Side-chain substitutions in a minibinder against a DUF5615 protein

The target is a bacterial DUF5615 domain-containing protein.

Target sequence: MEKIKLYIDEDLSDRIAVALRSKGFNVVSAHELDMRGKADKEQLAYATKHGRVLLPRNVKHFVILQREYYEKGMSHNGIVVTDYLPLKELSRRITNFLNVRQRDEIKNSLDWLQNYK

Starting binder sequence: QRKLTKEELKEELRRFIRENLKDLPPEEIEALLKAVEDPVEGATATLTAAERRGVSTRRLREIIKAEPRQ

Every structure and binding outcome described here comes from computational prediction rather than measurement.

The first variant puts leucine in place of Val40, which lies in the binder's third helix against target His50 and Arg52. Predicted binding is reduced. Leu40 keeps the histidine contact but trades target Arg52 for Leu33, suggesting that a longer side chain fits this site less well.

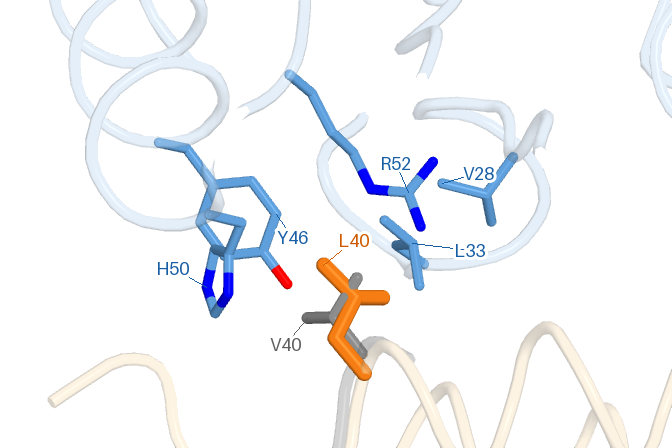
Leucine in place of Val40 near target Leu33, His50 and Arg52, with the old side chain gray, the new one orange and target residues blue. The close-ups each come from a single predicted structure, whose polar contacts are dashed; a bond that most other predictions lack is treated as absent in the text.

Tryptophan is next tried in place of Arg61, a fourth-helix residue that forms a salt bridge with target Glu32 but lies near the like-charged target Arg21. The modelled interface deteriorates. Trp61 rests on target Val28, Glu32 and Leu33, and the binder shifts, breaking the salt bridge from its Glu41 to target Arg52. The new contacts apparently cannot repay the lost ones.

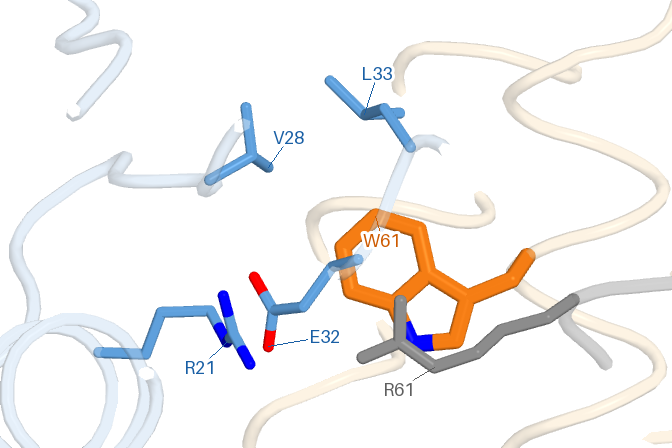
Tryptophan in place of Arg61 near target Val28, Glu32 and Leu33, with the old binder superimposed on the new pose.

Methionine in place of Lys65 alters a fourth-helix residue lying against target Asp34. This is predicted to destabilize the complex. Met65 touches the same aspartate, so the contacts do not explain the result, though a positive charge may suit this acidic neighborhood.

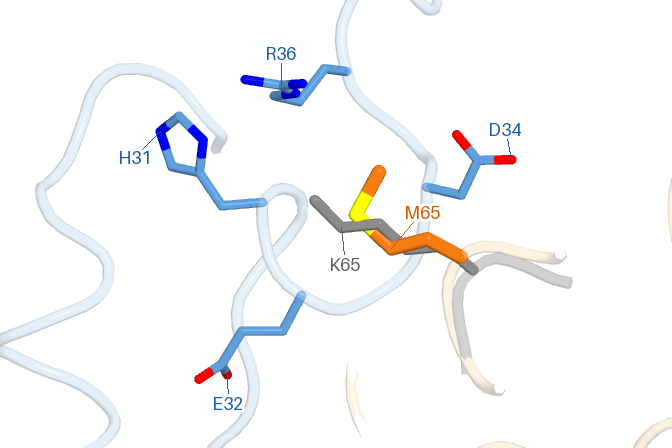
Methionine in place of Lys65 near target His31, Glu32 and Asp34.

In the third helix, valine takes the place of Thr44, which hydrogen bonds to target Arg52. Predicted binding is improved, and this variant becomes the baseline, the design on which further substitutions are made. Val44 nestles against target Asn26 and Val28. Valine resembles threonine with a methyl for its hydroxyl, so nonpolar packing seems more valuable here than the hydrogen bond.

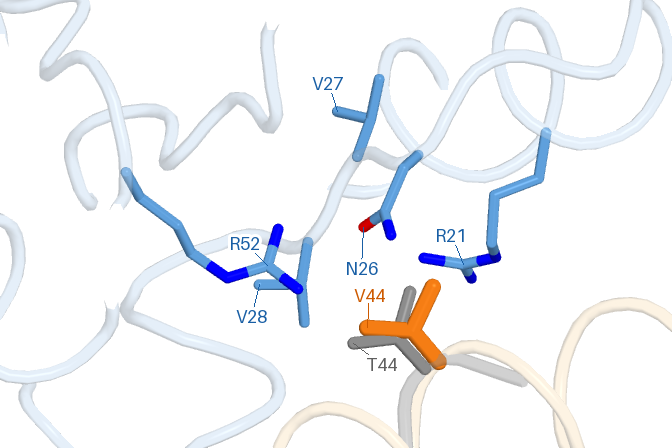
Valine in place of Thr44 near target Asn26, Val28 and Arg52.

The next variant combines alanine in place of Leu9 with arginine in place of Glu67. Leu9, in the first helix, has no persistent target contact, while Glu67, in the fourth, lies near the like-charged target Asp34. The pair is predicted to stabilize the complex, and both enter the baseline. Ala9 likewise has no lasting contact and Arg67 only grazes target Leu33, but binder Val40 gains packing against target Leu33 and Arg52, and binder Arg69 hydrogen bonds to the backbone of target Asp34. Relief of charge repulsion is plausible, although neither substitution is tested alone.

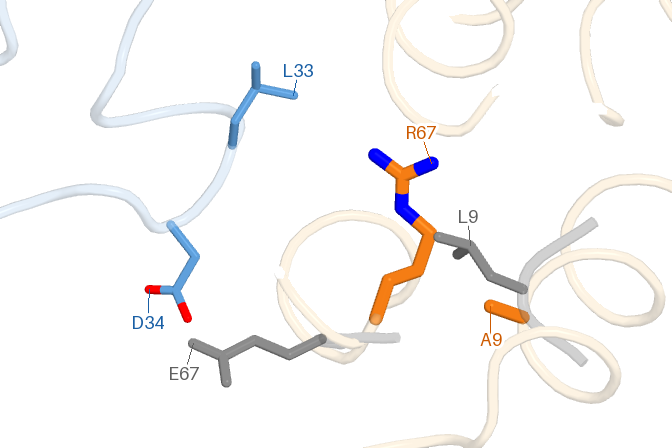
Arginine in place of Glu67 and alanine in place of Leu9, with target Leu33 and Asp34.

Threonine is then put in place of Lys65, which now hydrogen bonds to target His31 and lies along Glu32 and Asp34. Predicted binding is greatly reduced. Thr65 merely skims the surface, and binder Arg69 loses its hold on target Asp34 and Met35, although new salt bridges form elsewhere. As methionine also fares poorly, lysine's reach and charge probably both matter.

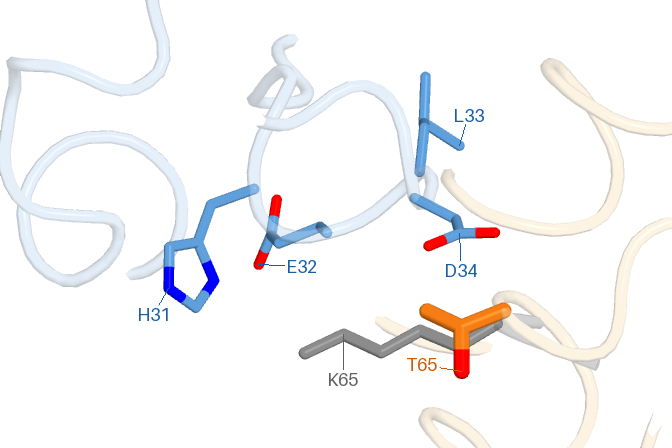
Threonine in place of Lys65 near target His31, Glu32 and Asp34.

Arginine in place of Glu51 changes a third-helix residue that touches target Val18 and forms a salt bridge with target Arg21, close to the like-charged target Glu32. The modelled interface deteriorates sharply. The binder cannot be placed reliably, leaving its new contacts unknown. The likely cause is that attraction to target Arg21 turns into repulsion.

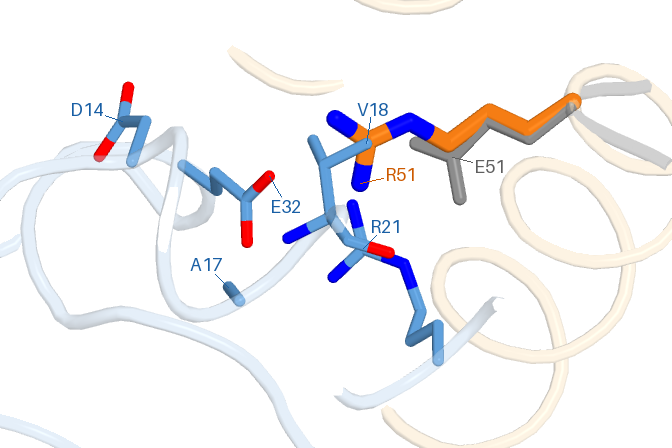
Arginine in place of Glu51, overlaid on the baseline pose near target Val18, Arg21 and Glu32.

Another variant has tryptophan in place of Glu41, a third-helix residue that forms salt bridges with target Lys5 and Arg52 and a hydrogen bond with target Asn26. It is predicted to destabilize the complex severely. No trustworthy pose emerges, but a bulky neutral ring presumably cannot replace a carboxylate between these basic residues.

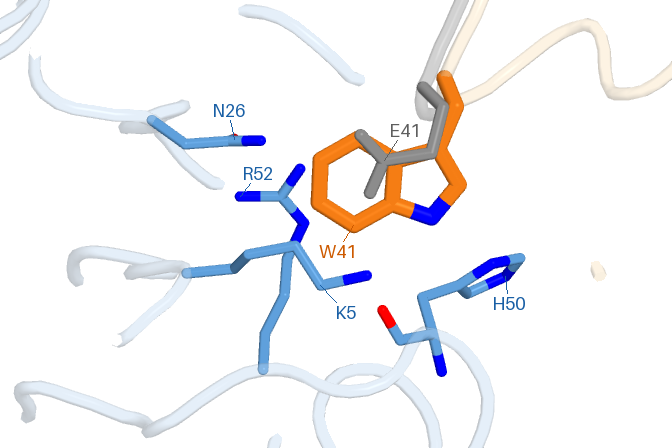
Tryptophan in place of Glu41, overlaid on the baseline pose near target Lys5, Asn26 and Arg52.

Methionine in place of Glu51, the partner of target Arg21, is next paired with tyrosine in place of Arg69. From the binder's terminal loop, Arg69 makes a salt bridge and a backbone hydrogen bond with target Asp34 and leans on target Met35 and the like-charged Lys38. Predicted binding is much reduced. Met51 touches target Arg21 and Ser22, while Tyr69 meets target Met35 and Lys38 and hydrogen bonds to Glu42. Both positions give up salt bridges, and either loss could contribute.

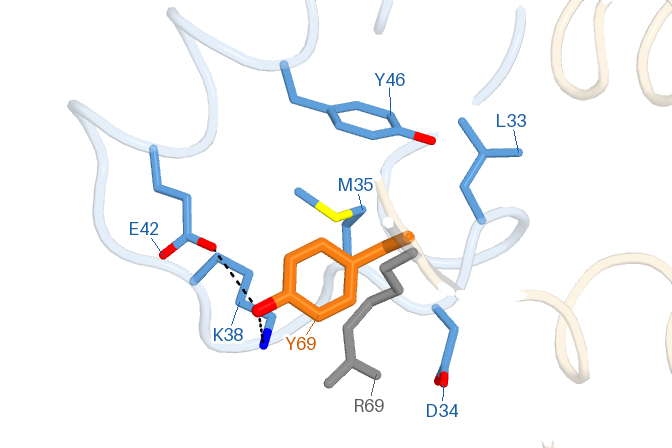
Tyrosine in place of Arg69 near target Asp34, Met35, Lys38 and Glu42.

Isoleucine in place of Arg69 changes only the loop residue that contacts target Asp34, Met35 and Lys38. Predicted binding is essentially unchanged, and the baseline keeps arginine. Ile69 lies against target Met35 and Tyr46, where nonpolar packing may offset the lost polar contacts. This tolerance suggests, without proving, that losing Glu51 is the more costly part of the preceding pair.

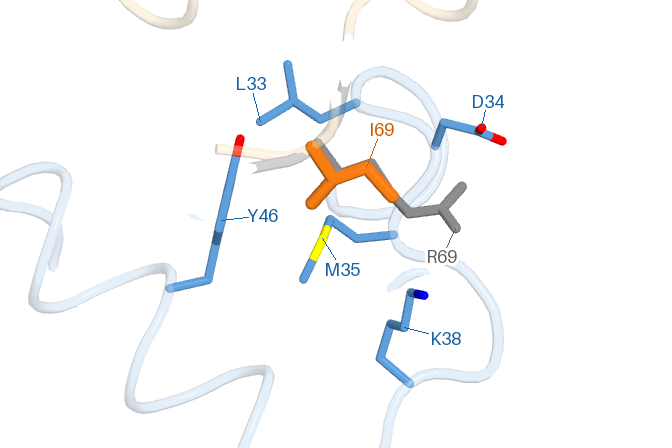
Isoleucine in place of Arg69 near target Asp34, Met35 and Tyr46.

Valine is tried in place of Arg61, which still pairs with target Glu32. The substitution is predicted to destabilize the complex. Val61 has no consistent contact with the target. Together with the tryptophan result, this implies that the salt bridge outweighs any repulsion from target Arg21.

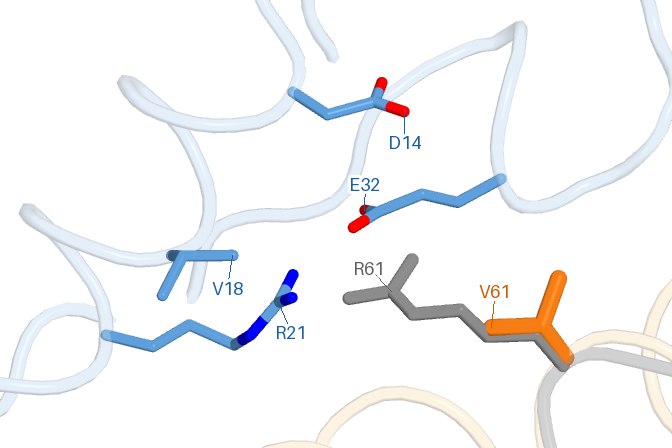
Valine in place of Arg61 near target Arg21 and Glu32.

At the end of the fourth helix, asparagine goes in place of Pro68, which makes no sustained target contact. The modelled interface improves, and Asn68 joins the baseline. It settles against target Leu33, and binder Lys65 gains packing against target His31, while binder Ile64 and Arg69 give up some contacts. The benefit may come from the new packing or from lifting proline's constraint on the backbone.

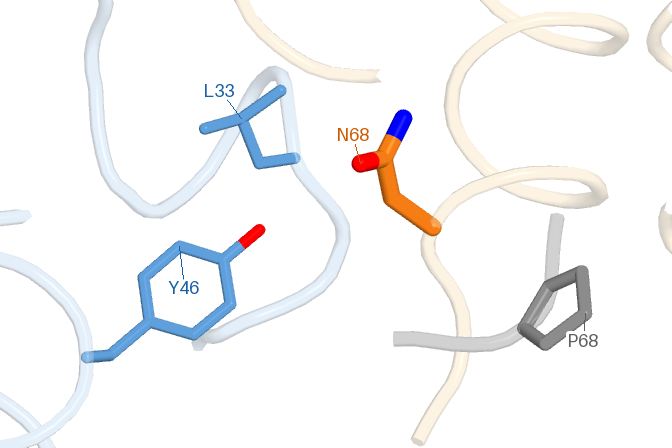
Asparagine in place of Pro68 near target Leu33 and Tyr46, with the old binder superimposed on the new pose.

Lysine in place of Ile64 is then combined with glutamate in place of Asn68. Ile64, also in the fourth helix, now only brushes target Glu32 and Leu33, while Asn68 rests on that leucine. Predicted binding is greatly reduced, and the binder's position becomes uncertain. Charges may be poorly tolerated beside the nonpolar leucine, but the two effects cannot be separated.

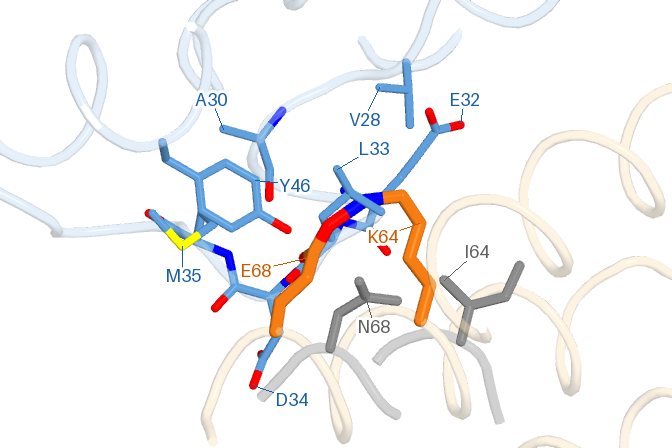
Lysine in place of Ile64 and glutamate in place of Asn68, overlaid on the baseline pose near target Glu32, Leu33 and Asp34.

Glutamate in place of Ile64, on its own, alters the same light contact with target Glu32 and Leu33. The modelled interface deteriorates markedly. Glu64 makes only glancing contact with target Glu32. A negative charge beside an acid and a leucine is probably unfavorable, so even a lightly touching position can be selective.

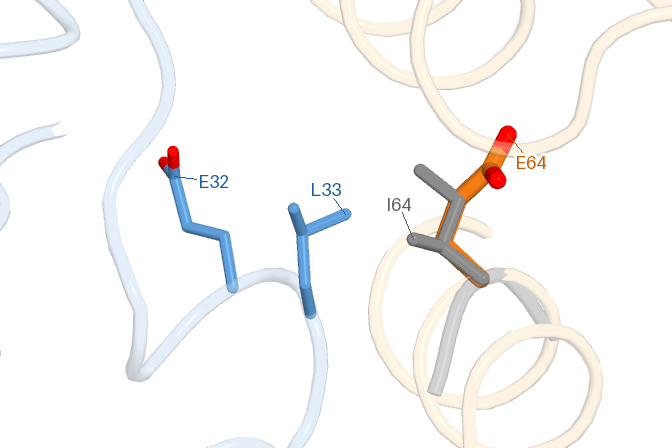
Glutamate in place of Ile64 near target Glu32 and Leu33.

A further variant carries glutamine in place of Asn68, which touches target Leu33, and lysine in place of Arg69, which forms a salt bridge with target Asp34. Predicted binding is reduced. Both contacts survive and Gln68 adds a hydrogen bond to target Tyr46, but binder Lys65 no longer packs against target His31. That loss may matter, though the contacts offer no clear explanation.

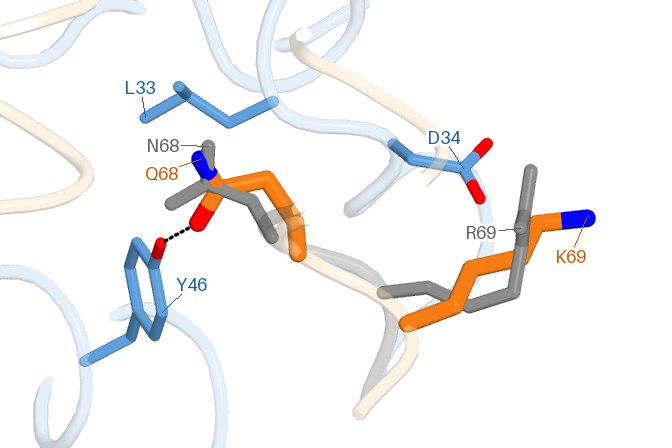
Glutamine in place of Asn68 and lysine in place of Arg69 near target Leu33, Asp34 and Tyr46.

Phenylalanine in place of Val40 is paired with lysine in place of Arg61. Val40 sits among target Leu33, His50 and Arg52, and Arg61 pairs with target Glu32. The combination is predicted to destabilize the complex strongly. Lys61 keeps the salt bridge and Phe40 additionally reaches target Val28 and Tyr46, but binder Val44 loses its packing and binder Lys65 its hydrogen bond. The ring may wedge the surfaces apart, although a cost from lysine cannot be excluded.

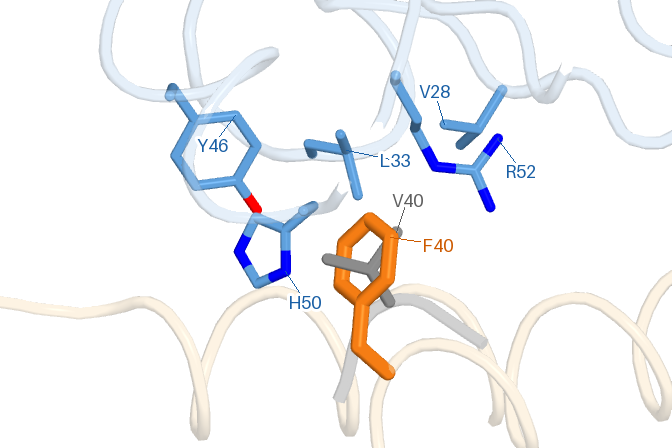
Phenylalanine in place of Val40 near target Val28, Leu33, Tyr46, His50 and Arg52.

Glutamine is also tried alone in place of Val40, amid target Leu33, His50 and Arg52. Predicted binding is much reduced. Gln40 hydrogen bonds to target Tyr46, His50 and Arg52, yet binder Val44 loses its packing against target Val28, and binder Lys65 its contacts with target His31. As with leucine and phenylalanine, the side chain seems too large for the site, and new hydrogen bonds do not compensate.

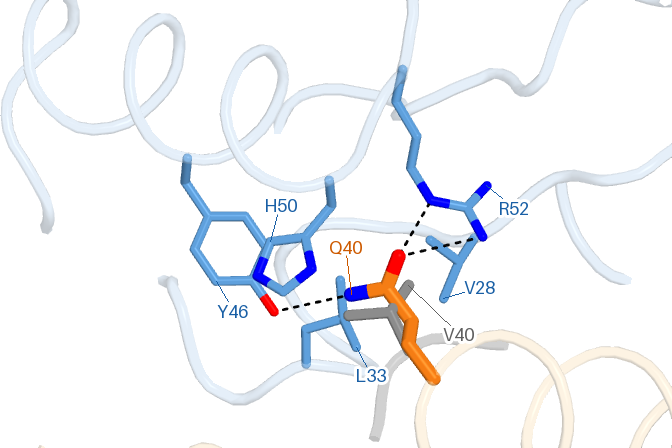
Glutamine in place of Val40 near target Tyr46, His50 and Arg52.

In the third helix, tyrosine in place of Thr48 accompanies methionine in place of Glu51. Thr48 scarcely reaches target Arg21, whereas Glu51 forms a salt bridge with it. The modelled interface deteriorates severely, with no dependable pose. Loss of the salt bridge would fit the other Glu51 variants, though tyrosine's bulk may also contribute.

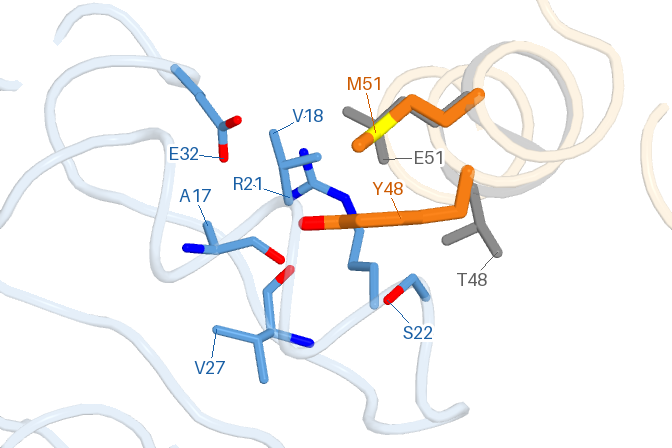
Tyrosine in place of Thr48 and methionine in place of Glu51, overlaid on the baseline pose near target Val18 and Arg21.

The best design overall has alanine in place of Leu9, valine in place of Thr44, arginine in place of Glu67 and asparagine in place of Pro68. Its predicted binding is greatly improved over the start, and its interface is modelled with confidence.

Final binder sequence: QRKLTKEEAKEELRRFIRENLKDLPPEEIEALLKAVEDPVEGAVATLTAAERRGVSTRRLREIIKARNRQ

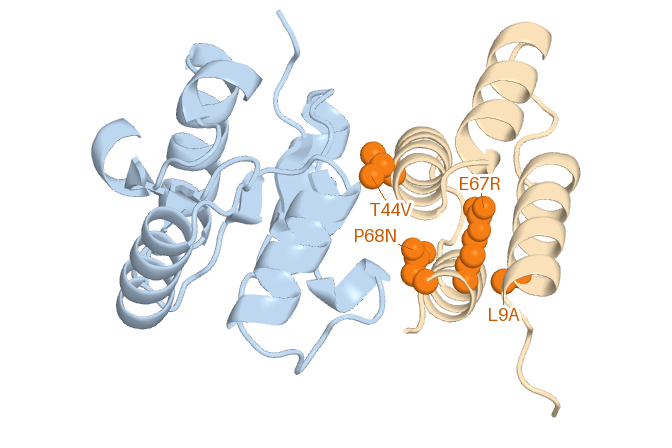
The final complex, with the target pale blue, the binder pale orange and the side chains that differ from the start as orange spheres.

The predictions favor a binder whose third and fourth helices match the target's charges. On the third, they favor glutamate at position 41, facing target Lys5 and Arg52, and at position 51, facing target Arg21, against which binder Leu47 also rests. On the fourth, they favor long basic side chains, with Arg61 at target Glu32 and Lys65 along target His31, Glu32 and Asp34. Arginine may also suit position 67 better than glutamate, though that evidence comes from a paired substitution. Loop position 69 accepts either arginine or isoleucine.

Between these charged contacts, the models prefer uncharged side chains of modest size: Val40 against target Leu33, His50 and Arg52, Val44 against target Asn26 and Val28, and Ile64 and Asn68 beside target Leu33. They argue against enlarging binder position 40, placing a charge at 64, or removing the charges at 41, 51, 61 and 65. Extra contacts at one position bring no predicted benefit in themselves, and must be weighed against what the rest of the interface loses.